Shaping a nanobody against a Clostridiaceae protein

The target is a nucleotidyltransferase domain-containing protein from Clostridiaceae, possibly a single domain of it: MFQKPELEQIIRQIIEKYNPQDIYVFGSYAKGVVHRYSDIDLCLIVDVQNKRAFKRRLHLEIDYDVDLDIVVYTPEQWQKYNDDPARFANIIDREGESLIGRFH

The starting nanobody is: EVQLVESGGGLVQAGGSLGLSCSASGLTFSIYTMGWYRQAPGKQREFVARINFVGNTEYADTVKGRFTISRDNAKNTVYLQMNSLKPEDTAVYYCSSELTKELEYWGQGTLVTVSS

Structure prediction before any mutation:
Amino acid sequence: MFQKPELEQIIRQIIEKYNPQDIYVFGSYAKGVVHRYSDIDLCLIVDVQNKRAFKRRLHLEIDYDVDLDIVVYTPEQWQKYNDDPARFANIIDREGESLIGRFH
Amino acid sequence: EVQLVESGGGLVQAGGSLGLSCSASGLTFSIYTMGWYRQAPGKQREFVARINFVGNTEYADTVKGRFTISRDNAKNTVYLQMNSLKPEDTAVYYCSSELTKELEYWGQGTLVTVSS
Repeated sequence: MFQKPELEQIIRQIIEKYNPQDIYVFGSYAKGVVHRYSDIDLCLIVDVQNKRAFKRRLHLEIDYDVDLDIVVYTPEQWQKYNDDPARFANIIDREGESLIGRFH
Repeated sequence: EVQLVESGGGLVQAGGSLGLSCSASGLTFSIYTMGWYRQAPGKQREFVARINFVGNTEYADTVKGRFTISRDNAKNTVYLQMNSLKPEDTAVYYCSSELTKELEYWGQGTLVTVSS
């Protein structure tokens, strides 16, 4: 299953329009279990005041032709939750792939 | 088809300098993390340097202070400036690109030989 053009196009648009602090790719794509019908799952670390309004705007402004799931954390929320095992952010941090925020 | 093509390799005397470049095509270069690795004869490939899409860099300890990675997104090109070269830097140097572990690409390499 091949989603490279779709993933690249979505990420490029997100970076150009919103300049996030980081992007995590997670879900089936991050685990290497990518099939033709797999969702693209992205977590955006972005400094916005209203996450719900931001997500609505993103889905209207980003050009995509695949199932796209977006999770948003502010940098402050990410810092608070990413290493808390009770939080979904921790699953994203452990199983996802950060595009910007980590080097080895 | 993704292609990474290295250039700039050659023979240089110890203490000298050499600049490598890597031209990329078939990918959205501006969002990829770009890097350089090297493999000396009889040794495993080792990390040299990398640069993410915002310009943050990381270096192997063996090259810090001597090597500089940079990128030019308008030219789809990543560079490695190598100064104060040592015979131990002799290797085939490989360009890499990575967006995810499933989207990782390699060049065919360019040979750098540092003579004493």

The target's site includes helix residues from K4 to I15 and Y29 to K31, strand residue V25, and loop residues such as G32, E97 and L99 to H104. Numbering is sequential along each chain, not by an antibody scheme. Every structure and binding outcome here comes from computation, not measurement. Each mutant is compared with the template, the best design so far. Replaced residues are always the binder's, and the residues they touch are the target's.

Problem: I31 in CDR1 rests against E8, I11, R12 and I15. Would you expect I to V at position 31 to help engagement?

Solution: No, predicted engagement seems unaffected, so the template stays. Valine loses E8 but keeps the rest, which apparently suffices.

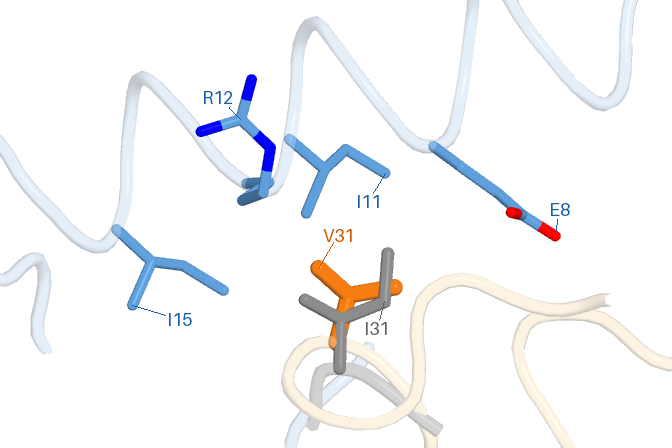
I to V at position 31, with the old side chain gray, the new one orange and target E8, I11, R12 and I15 blue. Here and below, any dashes link polar atoms that lie close in one sampled model; the text counts only contacts that most of the models share.

Problem: F53 in CDR2 covers I15, L99 and I100, and E102 in CDR3 touches G32. Should F to S at position 53 with E to S at position 102 keep, gain or lose binding?

Solution: It is predicted to lose binding. S102 hydrogen-bonds to K4 through backbone, but S53 only grazes I100, probably leaving a hydrophobic patch uncovered.

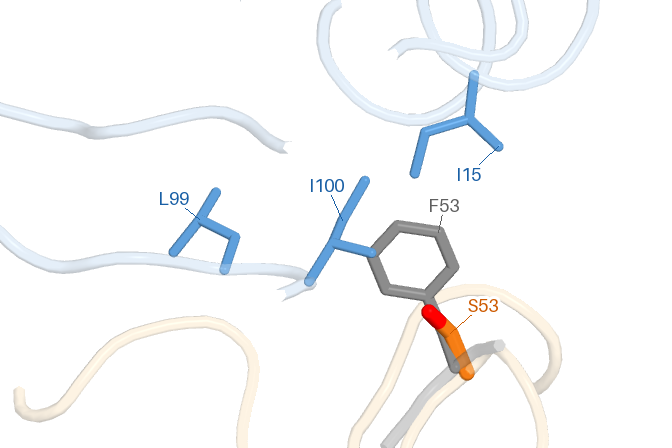
F to S at position 53, with target I15, L99 and I100.

Problem: L27 brushes K4 and E8, and T57 brushes F103. Is my colleague right that L to D at position 27 with T to M at position 57 binds more poorly?

Solution: Yes, far more poorly in the prediction. M57 finds no lasting partner. D27 makes a backbone hydrogen bond to R12, but binder G26 and T28 lose theirs to K4 and E8, suggesting a displaced CDR1.

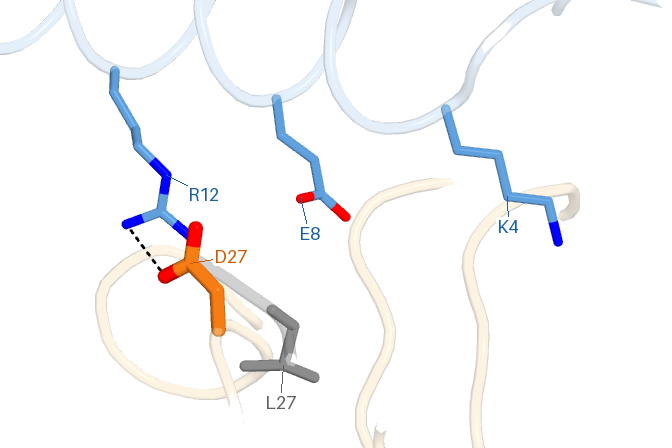
L to D at position 27, with target K4, E8 and R12.

Problem: T28 hydrogen-bonds to E8 and leans on R12, while K101 lies against E97 with a backbone hydrogen bond. Is binding preserved after T to I at position 28 and K to V at position 101?

Solution: Yes, predicted binding is essentially preserved, and the template stays. I28 trades hydrogen bonds for packing across E8, Q9 and R12. V101 keeps the backbone bond, which needs no lysine.

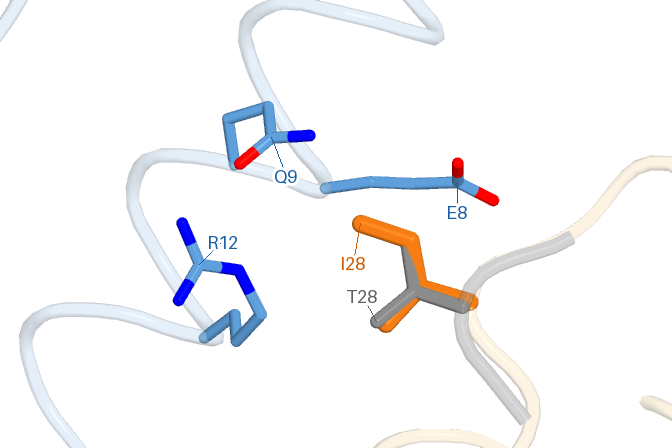
T to I at position 28, with target E8, Q9 and R12.

Problem: T28 again holds E8 and R12. Would T to N at position 28 beat the template?

Solution: No, it is expected to fall far short. Asparagine keeps the backbone bond to E8 but loses the side-chain bond and the R12 contact. Isoleucine also lacks that side-chain bond, so the lost packing is the likelier cause.

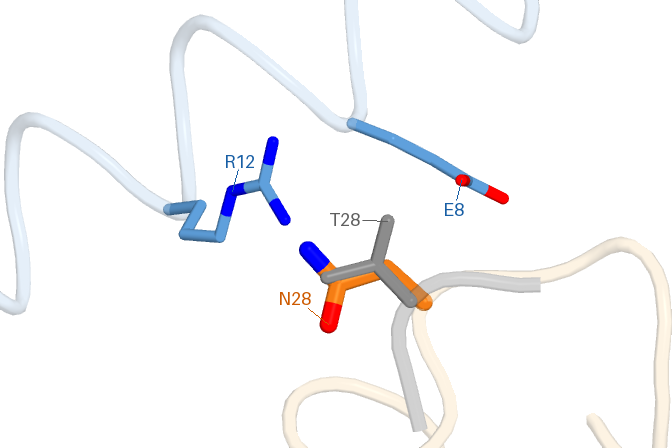
T to N at position 28, with target E8 and R12.

Problem: Y32 hydrogen-bonds to E8, and E58 touches F103. Does Y to K at position 32 with E to D at position 58 strengthen the hold?

Solution: No, modelled binding weakens. The binder docks differently, with K32 forming a salt bridge to E97 and bonding to the A30 backbone, while D58 still meets F103. Tyrosine may help set the original orientation.

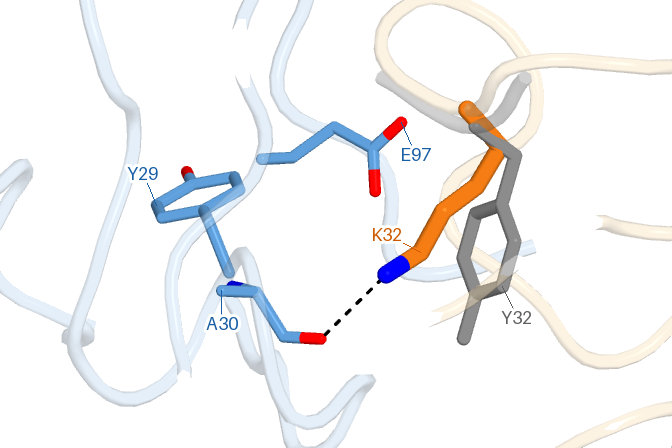
Y to K at position 32, the old binder overlaid on the new pose, with target Y29, A30 and E97.

Problem: Binder L99 nestles among target L7, I11 and L99, and E102 touches G32. Would you expect L to S at position 99 with E to S at position 102 to help?

Solution: No, it should greatly hinder engagement, by prediction. The pose changes, S99 just skims E97, and S102 loses contact. A hydrophobic anchor has probably gone.

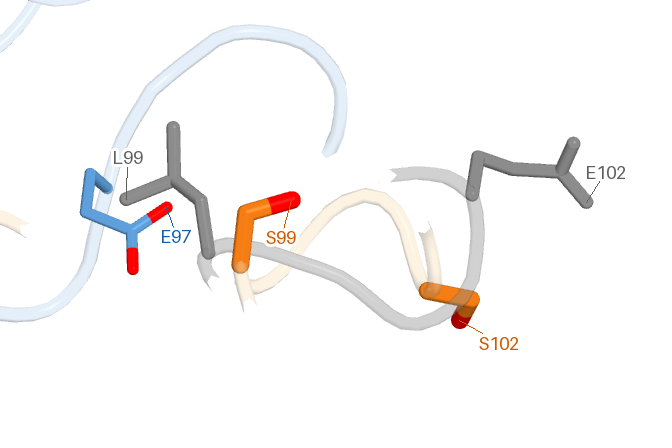
L to S at position 99 and E to S at position 102, the old binder overlaid on the new pose, with target E97.

Problem: F53 covers I15, L99 and I100, and E102 touches G32. Should F to L at position 53 with E to Y at position 102 keep, gain or lose binding?

Solution: It is predicted to gain, and this mutant becomes the template. Leucine covers the same patch, while tyrosine spreads over A30, K31 and G32 and hydrogen-bonds to the K31 backbone. That broader contact may explain the gain, though neither replacement is tested alone.

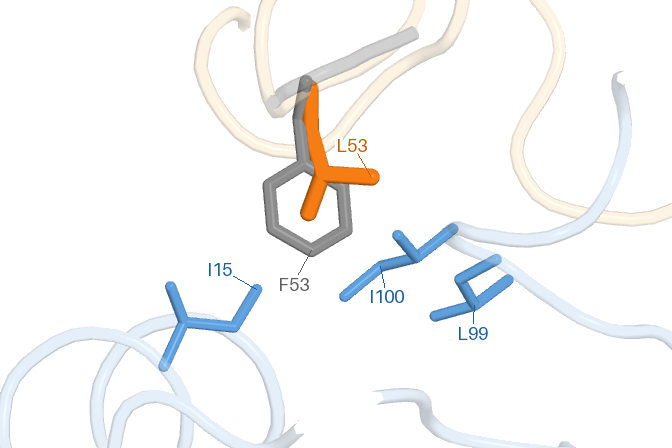
F to L at position 53, with target I15, L99 and I100.

Problem: N56 touches F103, and T100 sits on V25. Is my colleague right that N to W at position 56 with T to H at position 100 binds more poorly?

Solution: Yes, predicted binding is much poorer. W56 hardly reaches F103, H100 moves to Y29, and both binder L53 and L99 lose target L99. The larger rings may disturb the fit.

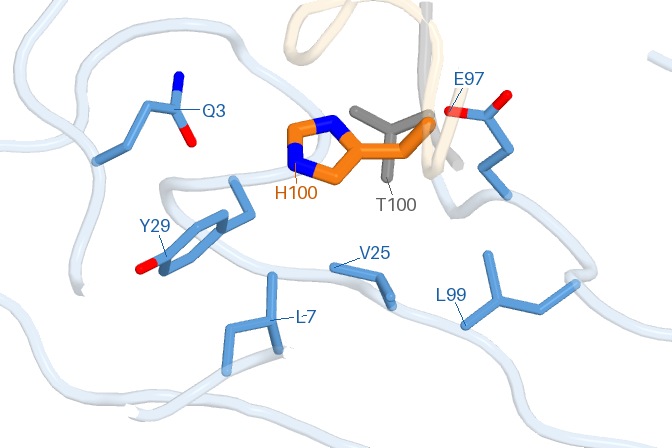
T to H at position 100, with target L7, V25, Y29 and L99.

Problem: Binder L99 contacts target I11, L99 and R102, while Y102 spans A30 to G32. Is binding preserved after L to I at position 99 and Y to Q at position 102?

Solution: No, computed binding is reduced. I99 keeps the hydrophobic partners but loses a backbone bond to R102, and Q102 retains only G32. The missing ring plausibly contributes.

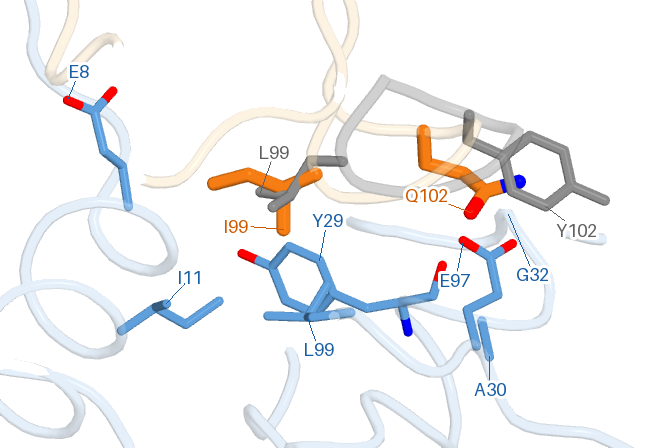
L to I at position 99 and Y to Q at position 102, with target I11, A30, G32 and L99.

Problem: E98 lies near the like-charged E97 but forms a salt bridge with R102, and T100 sits on V25. Would E to Q at position 98 with T to Q at position 100 beat the template?

Solution: No, it is expected to fall well short. Q98 loses the salt bridge, while Q100 keeps V25 and adds E97 and a hydrogen bond to the Y29 backbone. These contacts do not clearly explain so large a drop.

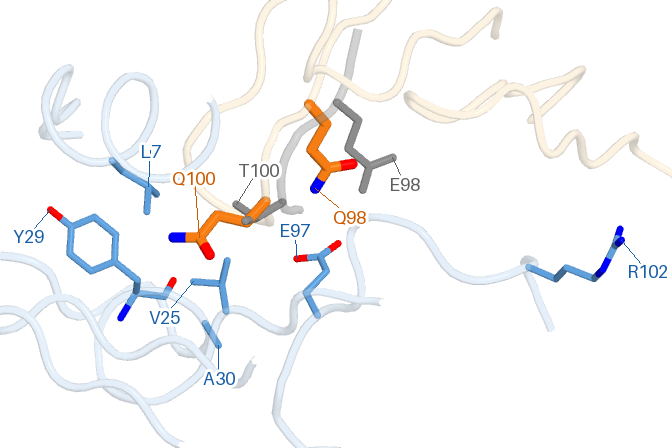
E to Q at position 98 and T to Q at position 100, with target V25, Y29, E97 and R102.

Problem: L53 covers I15, L99 and I100, and Y105 leans on K4. Does L to K at position 53 with Y to V at position 105 strengthen the hold?

Solution: No, modelled binding gets much weaker. In a changed pose, K53 hydrogen-bonds to N19 and V105 loses contact. A charge probably suits the hydrophobic patch poorly.

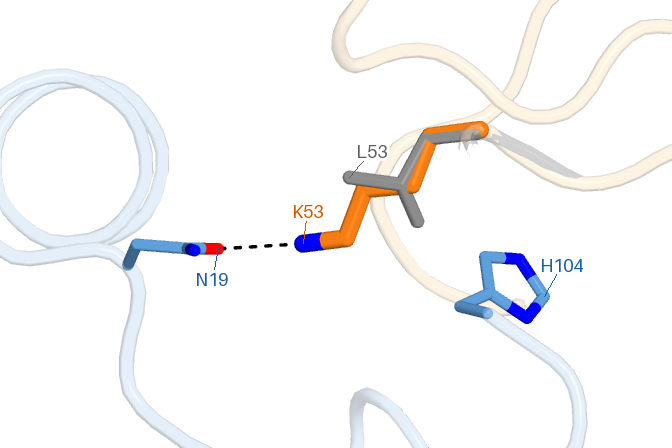
L to K at position 53, the old binder overlaid on the new pose, with target N19 and H104.

Problem: Y32 hydrogen-bonds to E8, and E58 grazes F103. Would you expect Y to P at position 32 with E to G at position 58 to help?

Solution: No, engagement is predicted to suffer badly, and no reliable pose emerges. Proline cannot supply the side-chain bond, and either replacement could distort the backbone.

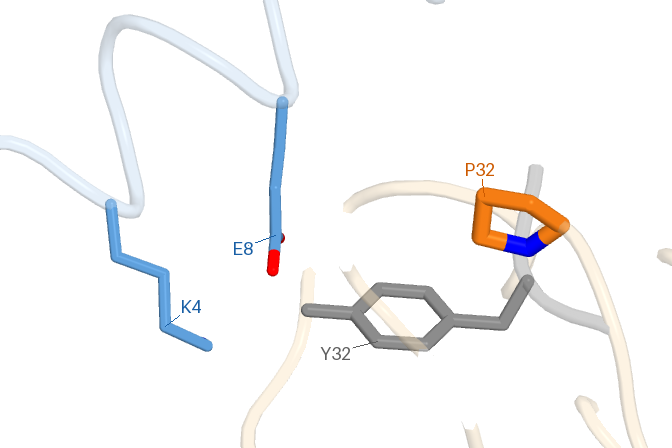
Y to P at position 32, overlaid on the earlier pose, with target K4 and E8.

Problem: T28 now hydrogen-bonds to E8 and Q9 and leans on R12. Should T to I at position 28, by itself, keep, gain or lose binding?

Solution: It is predicted to gain, and becomes the template. Isoleucine keeps the backbone bond to E8 and lies across E8, Q9 and R12. Covering the carbon stems of these polar residues apparently outweighs the lost side-chain bonds.

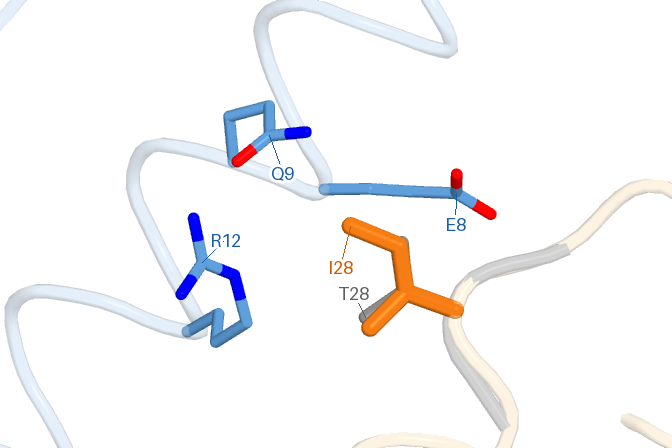
T to I at position 28, with target E8, Q9 and R12.

Problem: E58 touches F103, and T100 contacts V25 and E97. Is my colleague right that E to I at position 58 with T to N at position 100 binds more poorly?

Solution: Yes, far more poorly in the model. I58 adds H104, but N100 loses V25. Glutamine keeps V25 in another poor mutant, so threonine's compact, branched shape may matter more than that contact alone.

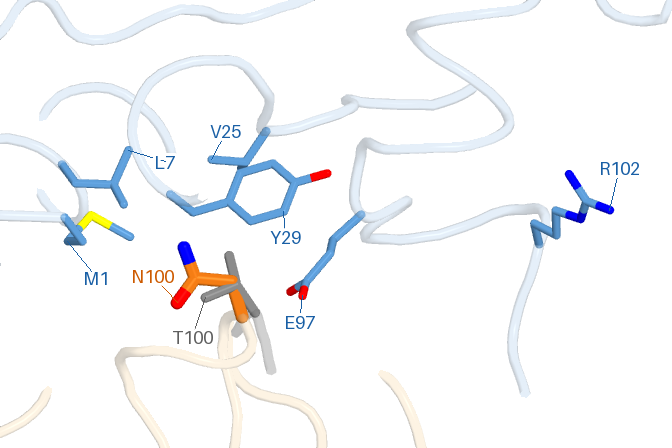
T to N at position 100, with target V25, Y29 and E97.

Problem: E58 touches F103, and L103 rests on M1 and K4. Is binding preserved after E to P at position 58 and L to E at position 103?

Solution: No, predicted binding drops sharply. P58 still meets F103, and E103 keeps K4 but loses M1. Lost hydrophobic contact or backbone strain from proline could be responsible.

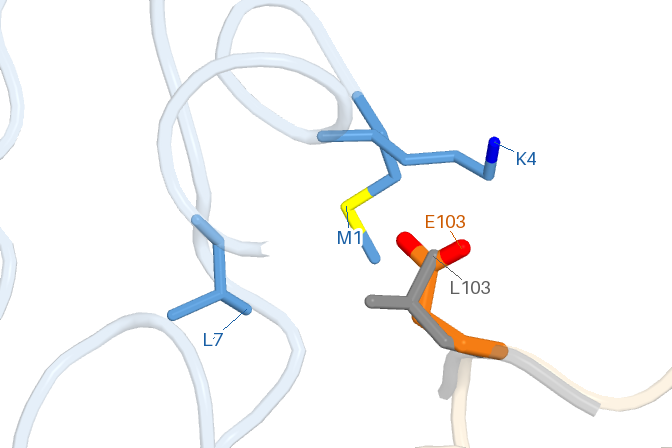
L to E at position 103, with target M1, K4 and L7.

Problem: N56 skims F103, and E98 lies near E97. Would N to R at position 56 with E to I at position 98 beat the template?

Solution: Most likely yes, by prediction, and it becomes the template. R56 lies against F103 and hydrogen-bonds to the G101 backbone, while binder R50 gains a bond to the H104 backbone. I98 makes no lasting contact but removes a like-charge pairing. Either replacement may contribute.

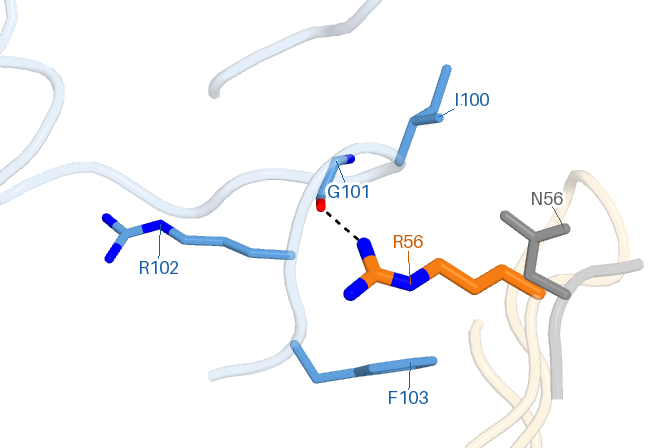
N to R at position 56, with target I100, G101, R102 and F103.

Problem: Y102 spans A30 to G32 and hydrogen-bonds to the K31 backbone, while L103 rests on M1 and K4. Does Y to F at position 102 with L to P at position 103 strengthen the hold?

Solution: No, modelled binding is far weaker. F102 lacks the hydroxyl and loses both that bond and A30. P103 leaves the target and may bend CDR3.

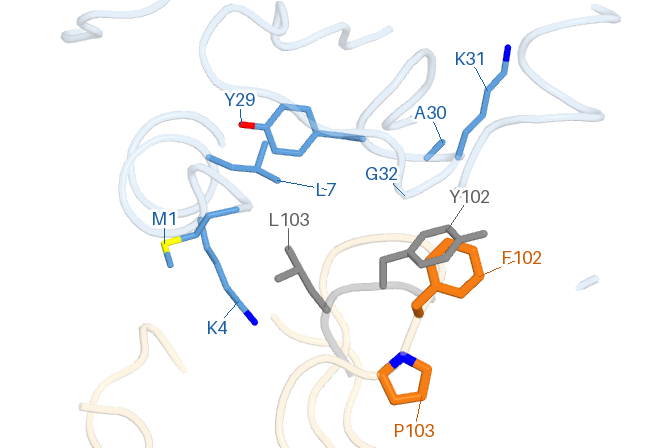
Y to F at position 102 and L to P at position 103, with target M1, K4, A30 and K31.

The best design carries T to I at position 28, F to L at position 53, N to R at position 56, E to I at position 98 and E to Y at position 102. It is predicted to bind far better than the start, with a confidently modelled interface: EVQLVESGGGLVQAGGSLGLSCSASGLIFSIYTMGWYRQAPGKQREFVARINLVGRTEYADTVKGRFTISRDNAKNTVYLQMNSLKPEDTAVYYCSSILTKYLEYWGQGTLVTVSS

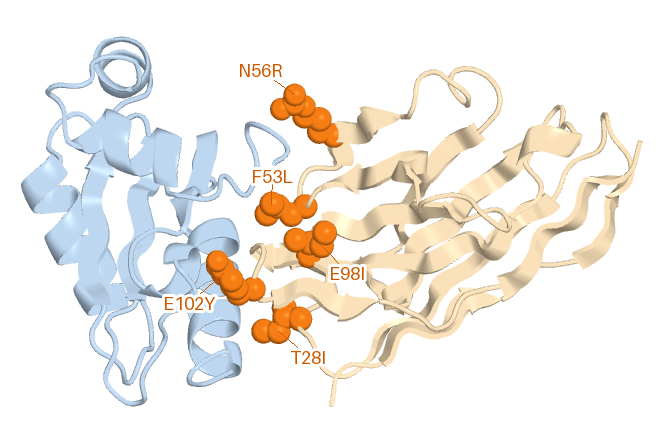
The final complex, target pale blue and binder pale orange, with side chains that differ from the start as orange spheres.

The predictions favor hydrophobic side chains at binder position 53, over target I15, L99 and I100, and at 99, against target L7, I11 and L99. Along the target's first helix, they favor isoleucine at 28, isoleucine or valine at 31, and tyrosine at 32 to bond with E8. In CDR3 they favor threonine at 100 by target V25, tyrosine at 102 by target K31, and leucine at 103 by target M1 and K4. Arginine at 56, against target F103, does well together with isoleucine at 98.

The predictions disfavor asparagine at 28 and, with less certainty because the replacements come in pairs, polar or charged residues at 27, 53, 99 and 103, larger residues at 100, and proline at 32, 58 or 103.